# Mutating a minibinder against a bacterial IS3 family transposase

Target, the IS3 family transposase: MCSALKFPRSTYYAALNHVPSKREQEYNEFSNKVFSIYNEFKKRYGAIKIHRELNDRNIPCSVKCVQRHMKKLEIKSIV

Starting binder: QPLSPEEAAPNAQVPAMMRLTEMGAPPNISDREIARVIAAVIRNNERARGEPPLSDEERERIAREAARRLAPELRRRLREVAERRAREASQ

In silico complex, binder last:
Amino acid sequence: MCSALKFPRSTYYAALNHVPSKREQEYNEFSNKVFSIYNEFKKRYGAIKIHRELNDRNIPCSVKCVQRHMKKLEIKSIV
Amino acid sequence: QPLSPEEAAPNAQVPAMMRLTEMGAPPNISDREIARVIAAVIRNNERARGEPPLSDEERERIAREAARRLAPELRRRLREVAERRAREASQ
Repeated sequence: MCSALKFPRSTYYAALNHVPSKREQEYNEFSNKVFSIYNEFKKRYGAIKIHRELNDRNIPCSVKCVQRHMKKLEIKSIV
Repeated sequence: QPLSPEEAAPNAQVPAMMRLTEMGAPPNISDREIARVIAAVIRNNERARGEPPLSDEERERIAREAARRLAPELRRRLREVAERRAREASQ
């Protein structure tokens, strides 16, 4: 591997110029919270504990919603 | 009202990670290039909300910090994707 960016330039620029829809923004904001909590607790939390933490922070969600986001993020508890 | 620095970086990390993974970025991607993607996502989020942008200096600072924190997990994911593709190509 010579340079860090050896994939098609047009695909790269398209990704950089994408303006997210309102629904996409909301989805991404929730995913960011799930990911942040997962890392804050050293990747030890599964969906039930992440759900509990979100509710403790007054962020309403269901366990299923957390599970869907964890699946899309490809994360799961290491314990 | 523009996003605070604490909101701008967290709201950009996952989209940047997912986009770089989907595009097949190389596992040796530099922190600087990760930061460039994060900064672009921050700008796109600003556009979507119709908000005044952060200054270039603030955005760059936030993006660099976020890239440093994201890089270990992102590089691990990119390696896993590369390994998965190599395994599939040998089938």

All structures here were predicted, and the binding outcomes were computed from them rather than measured.

## 1. R77→I

R77→I, in binder helix 3, was predicted to impair binding. The arginine had hydrogen-bonded to the backbone of target L73, which an isoleucine side chain cannot do. That loss may have mattered, although the variant could not be placed reliably.

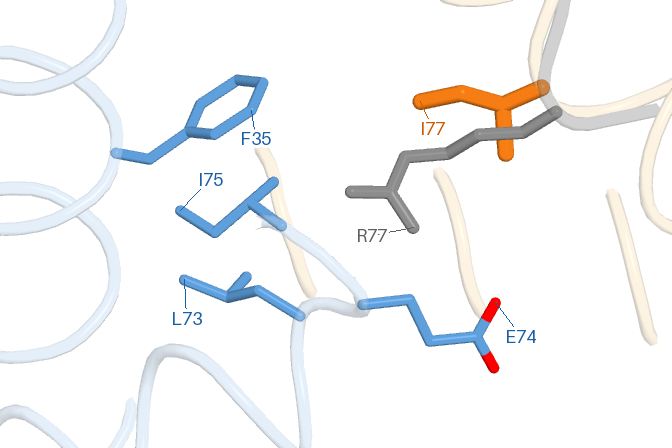
R77→I overlaid on the earlier pose near target F35, L73, E74 and I75, with the old side chain gray, the new one orange and target residues blue. The close-ups each come from a single predicted structure, whose polar contacts are dashed; a bond that most other predictions lack is treated as absent in the text.

## 2. E73→D

E73→D, also in helix 3, left the ranking about the same. The shorter acid kept the salt bridge to target K43 but no longer lay against target F35, and binder P26 lost contact with target F7. Preserving the charge may have been enough. The starting sequence remained the working design.

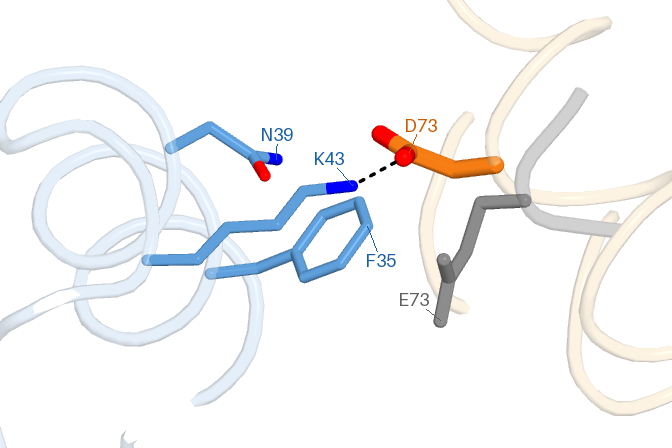
E73→D beside target F35, N39 and K43.

## 3. R19→E, E33→D, R36→K

R19→E in helix 1, with E33→D and R36→K in helix 2, was computed to be roughly neutral and was not kept. The original residues had engaged the target marginally at most. D33 now rested against target L5, while binder N44 lost its packing with target N17.

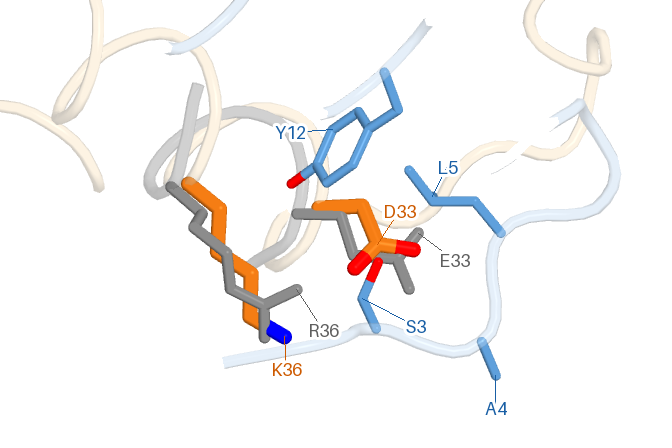
E33→D and R36→K with target S3, A4, L5 and Y12.

## 4. R19→A

R19→A made no appreciable difference to predicted binding and was not retained. The arginine had only grazed target A15 and H18, and alanine made no lasting contact, suggesting that this side chain contributed little here.

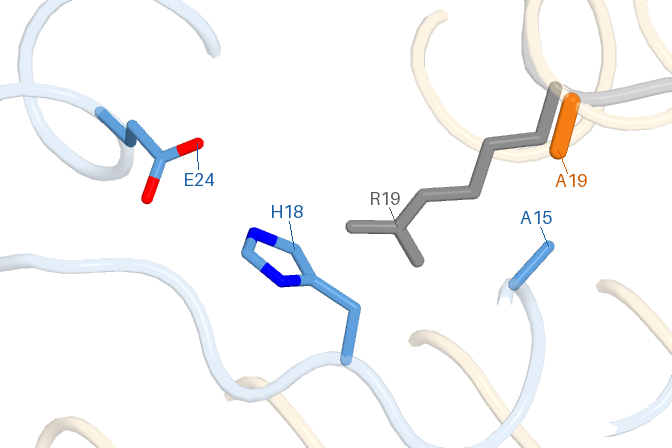
R19→A near target A15, H18 and E24.

## 5. S30→H

The loop mutation S30→H ranked about level with the working design, which stood. Neither serine nor histidine consistently reached the target. Binder L70 and E73 both lost their packing against target F35, without evident cost.

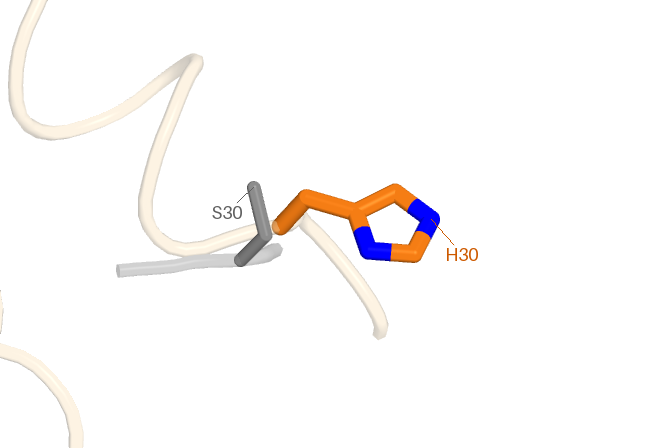
S30→H, with no target residue near enough to draw.

## 6. P15→A, A48→L, R84→G

The variant combining P15→A, A48→L and R84→G, one in each helix, ranked worse. P15 had rested on target N28 and A48 on target P20 and Q25, while R84 had brushed target E74. Leucine may have crowded its site, or glycine loosened helix 3, but no dependable pose emerged and the effects could not be separated.

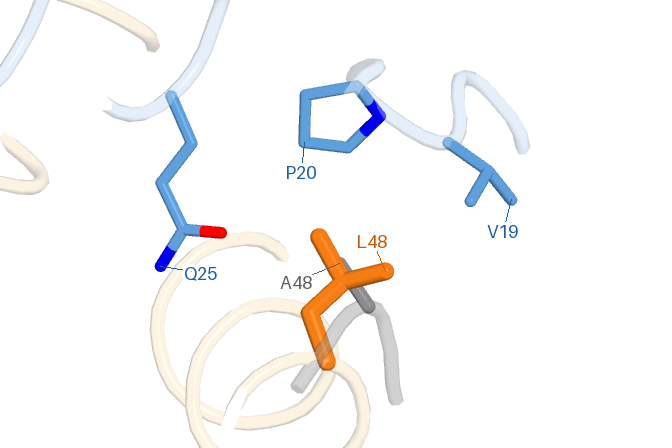
A48→L beside target V19, P20 and Q25.

## 7. M18→E, E33→W, R77→P

Together, M18→E, E33→W and R77→P were computed to be strongly unfavorable. M18, in helix 1, had lightly touched target K72 and L73, and E33 had lacked a stable partner. Proline could not reproduce the hydrogen bond from R77 and might have distorted helix 3, though the pose was uncertain and any of the mutations could have contributed.

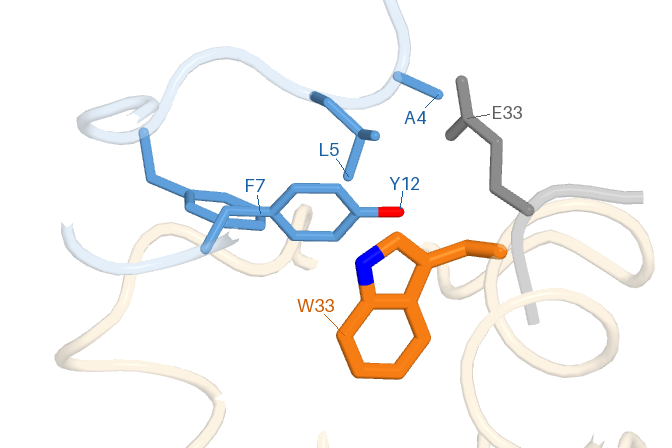
E33→W superposed on the earlier pose, near target A4, L5, F7 and Y12.

## 8. V14→I, P26→N, L70→M

V14→I, P26→N and L70→M were jointly predicted to impair binding severely. V14, in helix 1, had nestled among target S31, N32, F35 and L73, while loop residue P26 met target F7 and L70, in helix 3, met target F35. The valine's site may have had no room for an extra carbon, but there was no trustworthy model to check.

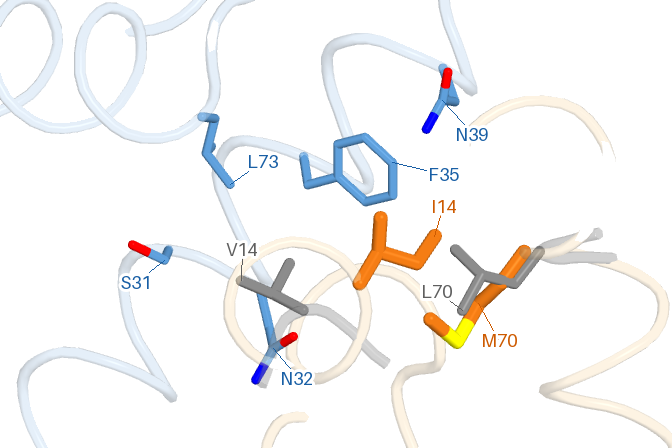
V14→I and L70→M on the earlier pose, with target S31, N32, F35, N39 and L73.

## 9. N11→I, R49→E, R77→L

With N11→I, R49→E and R77→L, the binder ranked far worse. R49, in helix 2, had hydrogen-bonded to target Q25 and formed a salt bridge with target E29, so reversing its charge plausibly introduced repulsion. N11 had bonded to target N32 through its backbone, and leucine could not replace the R77 hydrogen bond. The new contacts were unresolved.

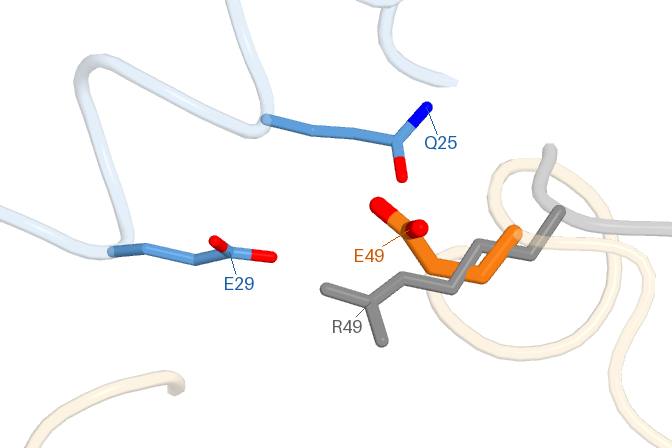
R49→E overlaid on the earlier pose beside target Q25 and E29.

## 10. N44→H

N44→H, in helix 2, was computed to be unfavorable. The asparagine had hydrogen-bonded to the backbone of target L16 and H18 while lying against N17 and H18. The variant had no reliable placement; the bulkier ring probably could not match the amide's geometry.

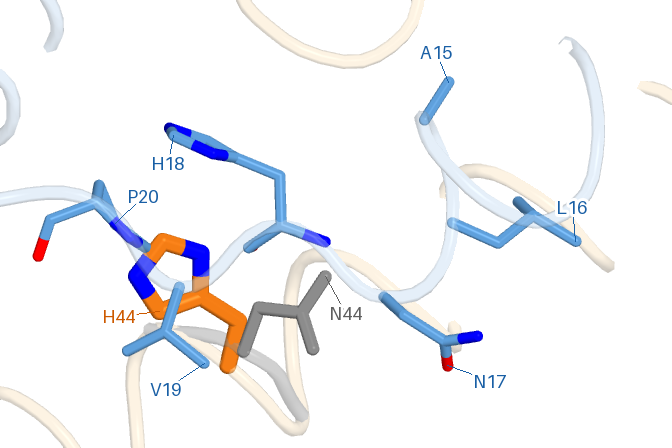
N44→H on the earlier pose, along target A15 through P20.

## 11. V37→W

V37→W, in helix 2, was predicted to improve binding greatly. Valine had contacted target Y12 and L16; tryptophan kept both and reached A15 too, and binder E33 gained a hydrogen bond to target Y12. Fuller coverage of this hydrophobic helix face apparently outweighed the packing lost by binder A25 and P26 on target F7, and by E73 on target F35. This became the working design.

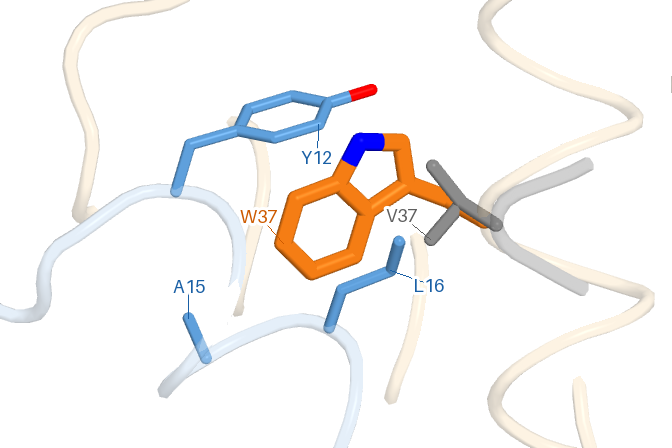
V37→W against target Y12, A15 and L16.

## 12. A25→R, E73→Q, R77→K

The variant adding A25→R, E73→Q and R77→K ranked far worse. In the working design, loop residue A25 had no regular partner, E73 paired with target K43, and R77 engaged both the target's L73 backbone and its E74 carboxylate. Neutralizing E73 was one possible cause, but the pose was too uncertain to apportion blame.

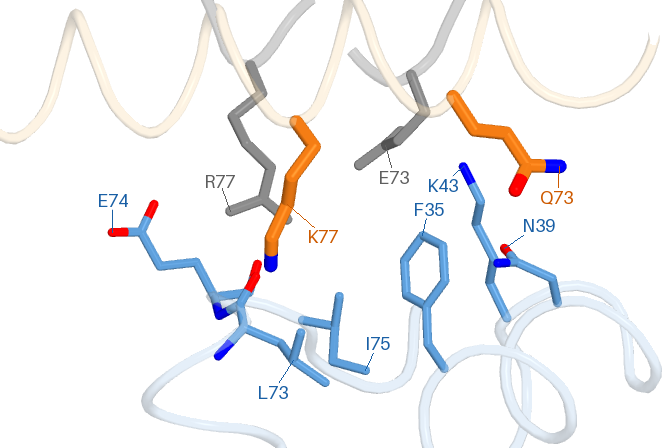
R77→K and E73→Q on the earlier pose, with target F35, N39, K43, L73, E74 and I75.

## 13. L70→Y

L70→Y was predicted to impair binding. Leucine only skimmed target F35 in the working design, whereas tyrosine packed against it. The contacts therefore did not explain the decline.

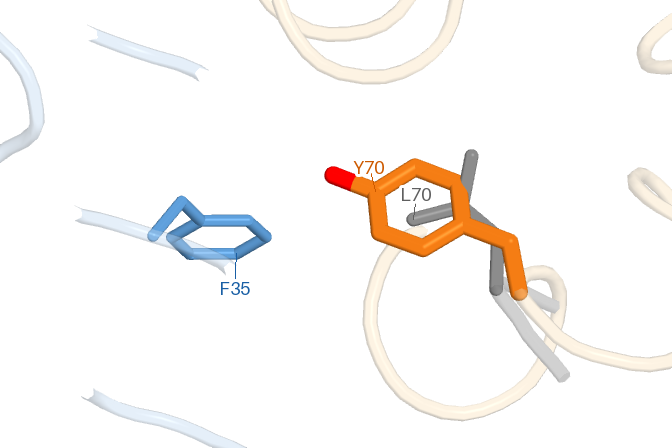
L70→Y next to target F35.

## 14. P15→D, E33→D, R36→H

The combination of P15→D, E33→D and R36→H was computed to be highly unfavorable. Binder E33 and R36 had both hydrogen-bonded to target Y12, and P15 had leaned on target N28. Shorter side chains may have failed to reach the tyrosine, or aspartate may have suited position 15 poorly; the model was too uncertain to say.

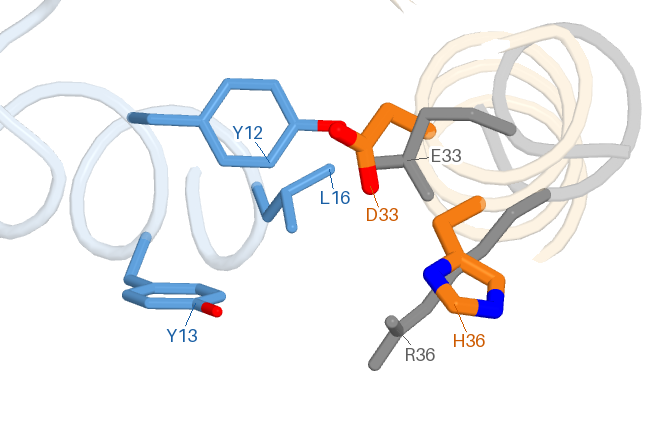
R36→H and E33→D near target Y12, Y13 and L16.

## 15. A12→Y, V14→I, V41→F

A12→Y, V14→I and V41→F together ranked far worse, with no credible pose. A12 had just reached target N32, and V41, in helix 2, had no persistent target contact. Every mutation added bulk. Isoleucine at the enclosed position 14 was again a suspect, though it was not tested alone.

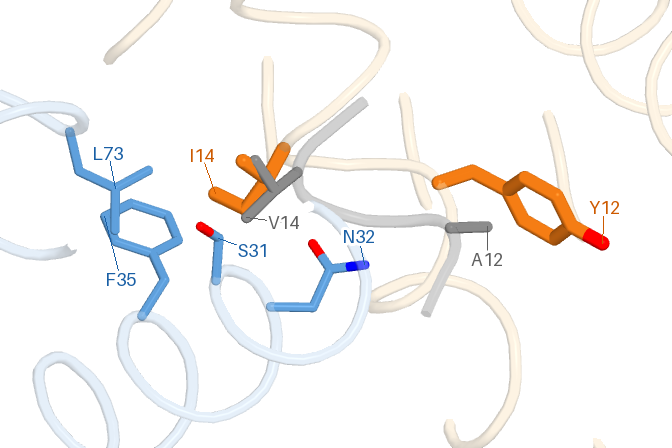
V14→I and A12→Y with target S31, N32, F35 and L73.

## 16. W37→Y

W37→Y was computed to be unfavorable. Tyrosine held target Y12 and L16 but, like valine, missed A15, which supported the idea that the indole's reach mattered. Binder N44 also lost packing with target N17, and restored contacts from P10 to target N32 and P26 to target F7 did not compensate.

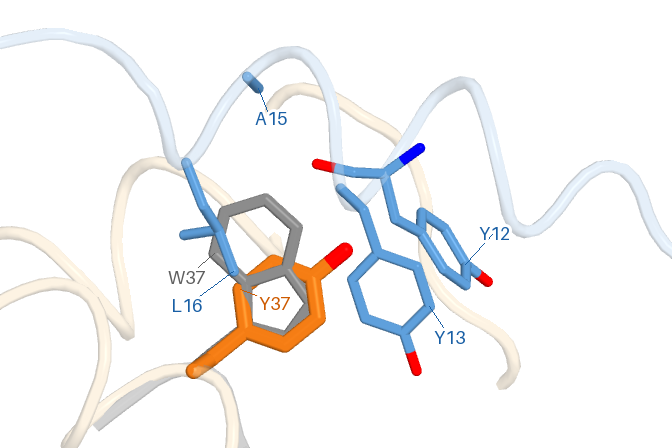
W37→Y beside target Y12, Y13, A15 and L16.

## 17. P10→H, R77→K, V81→A

Together, P10→H, R77→K and V81→A were predicted to improve binding. In helix 1, H10 settled against target N32, which proline had only grazed. K77 preserved arginine's links to target L73 and E74, and position 81 still had no steady partner. Binder E73 regained target F35, while A48 lost target Q25. No single mutation could be credited, and all three entered the working design.

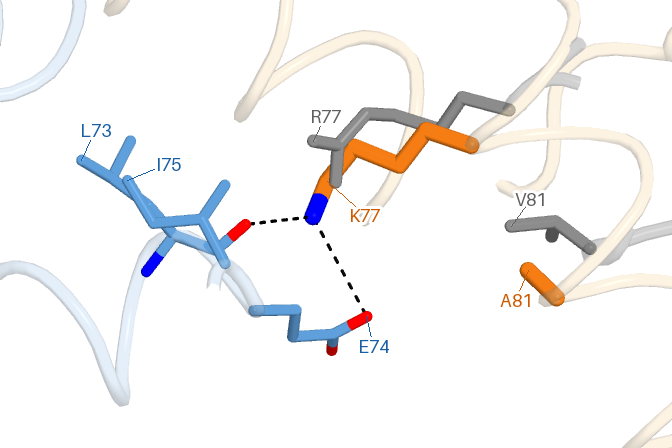
R77→K and V81→A near target L73, E74 and I75.

## 18. M18→F

M18→F ranked better and was kept. Methionine had by now been lying against target K72 and L73; phenylalanine added Y27 and S31, probably because its broad ring filled the space between these target helices more fully. Binder R19 picked up target H18 and P26 picked up target A4, although K77 lost its hydrogen bond to target L73.

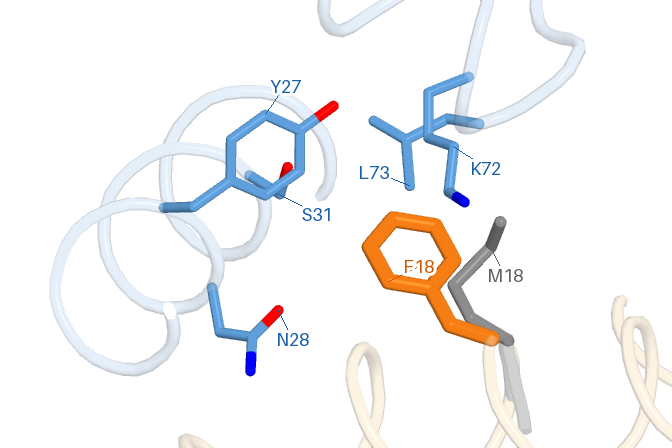
M18→F among target Y27, N28, S31, K72 and L73.

## The final design and what the target wants

The best design carried P10→H, M18→F, V37→W, R77→K and V81→A. It ranked far better than the start, with a confidently predicted interface.

Final binder: QPLSPEEAAHNAQVPAMFRLTEMGAPPNISDREIARWIAAVIRNNERARGEPPLSDEERERIAREAARRLAPELRRKLREAAERRAREASQ

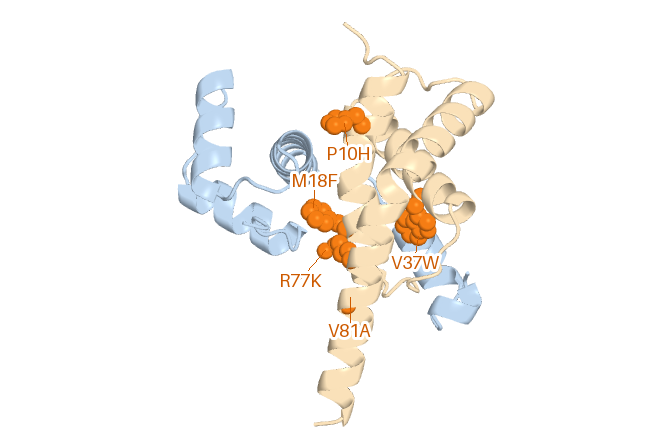
The final complex, with the target pale blue, the binder pale orange and side chains that differ from the start as orange spheres.

The predictions favored large aromatics at two binder positions: tryptophan at 37, spanning target Y12, A15 and L16, and phenylalanine at 18, against target Y27, S31, K72 and L73. Binder V14, M17 and L70 supplied nonpolar packing around target F35, and M23 covered target F7, Y12 and A15.

They also favored asparagine at 44 for bonding to the target backbone. The best model retained complementary charges, pairing binder R49 with target E29, E73 with target K43, and K77 and R84 with target E74.

The single mutations argued against tyrosine at 37 or 70, histidine at 44 and isoleucine at 77. Enlarging V14, replacing P15 and disrupting the charges at 49 or 73 also looked risky, although that evidence came only from combined mutations.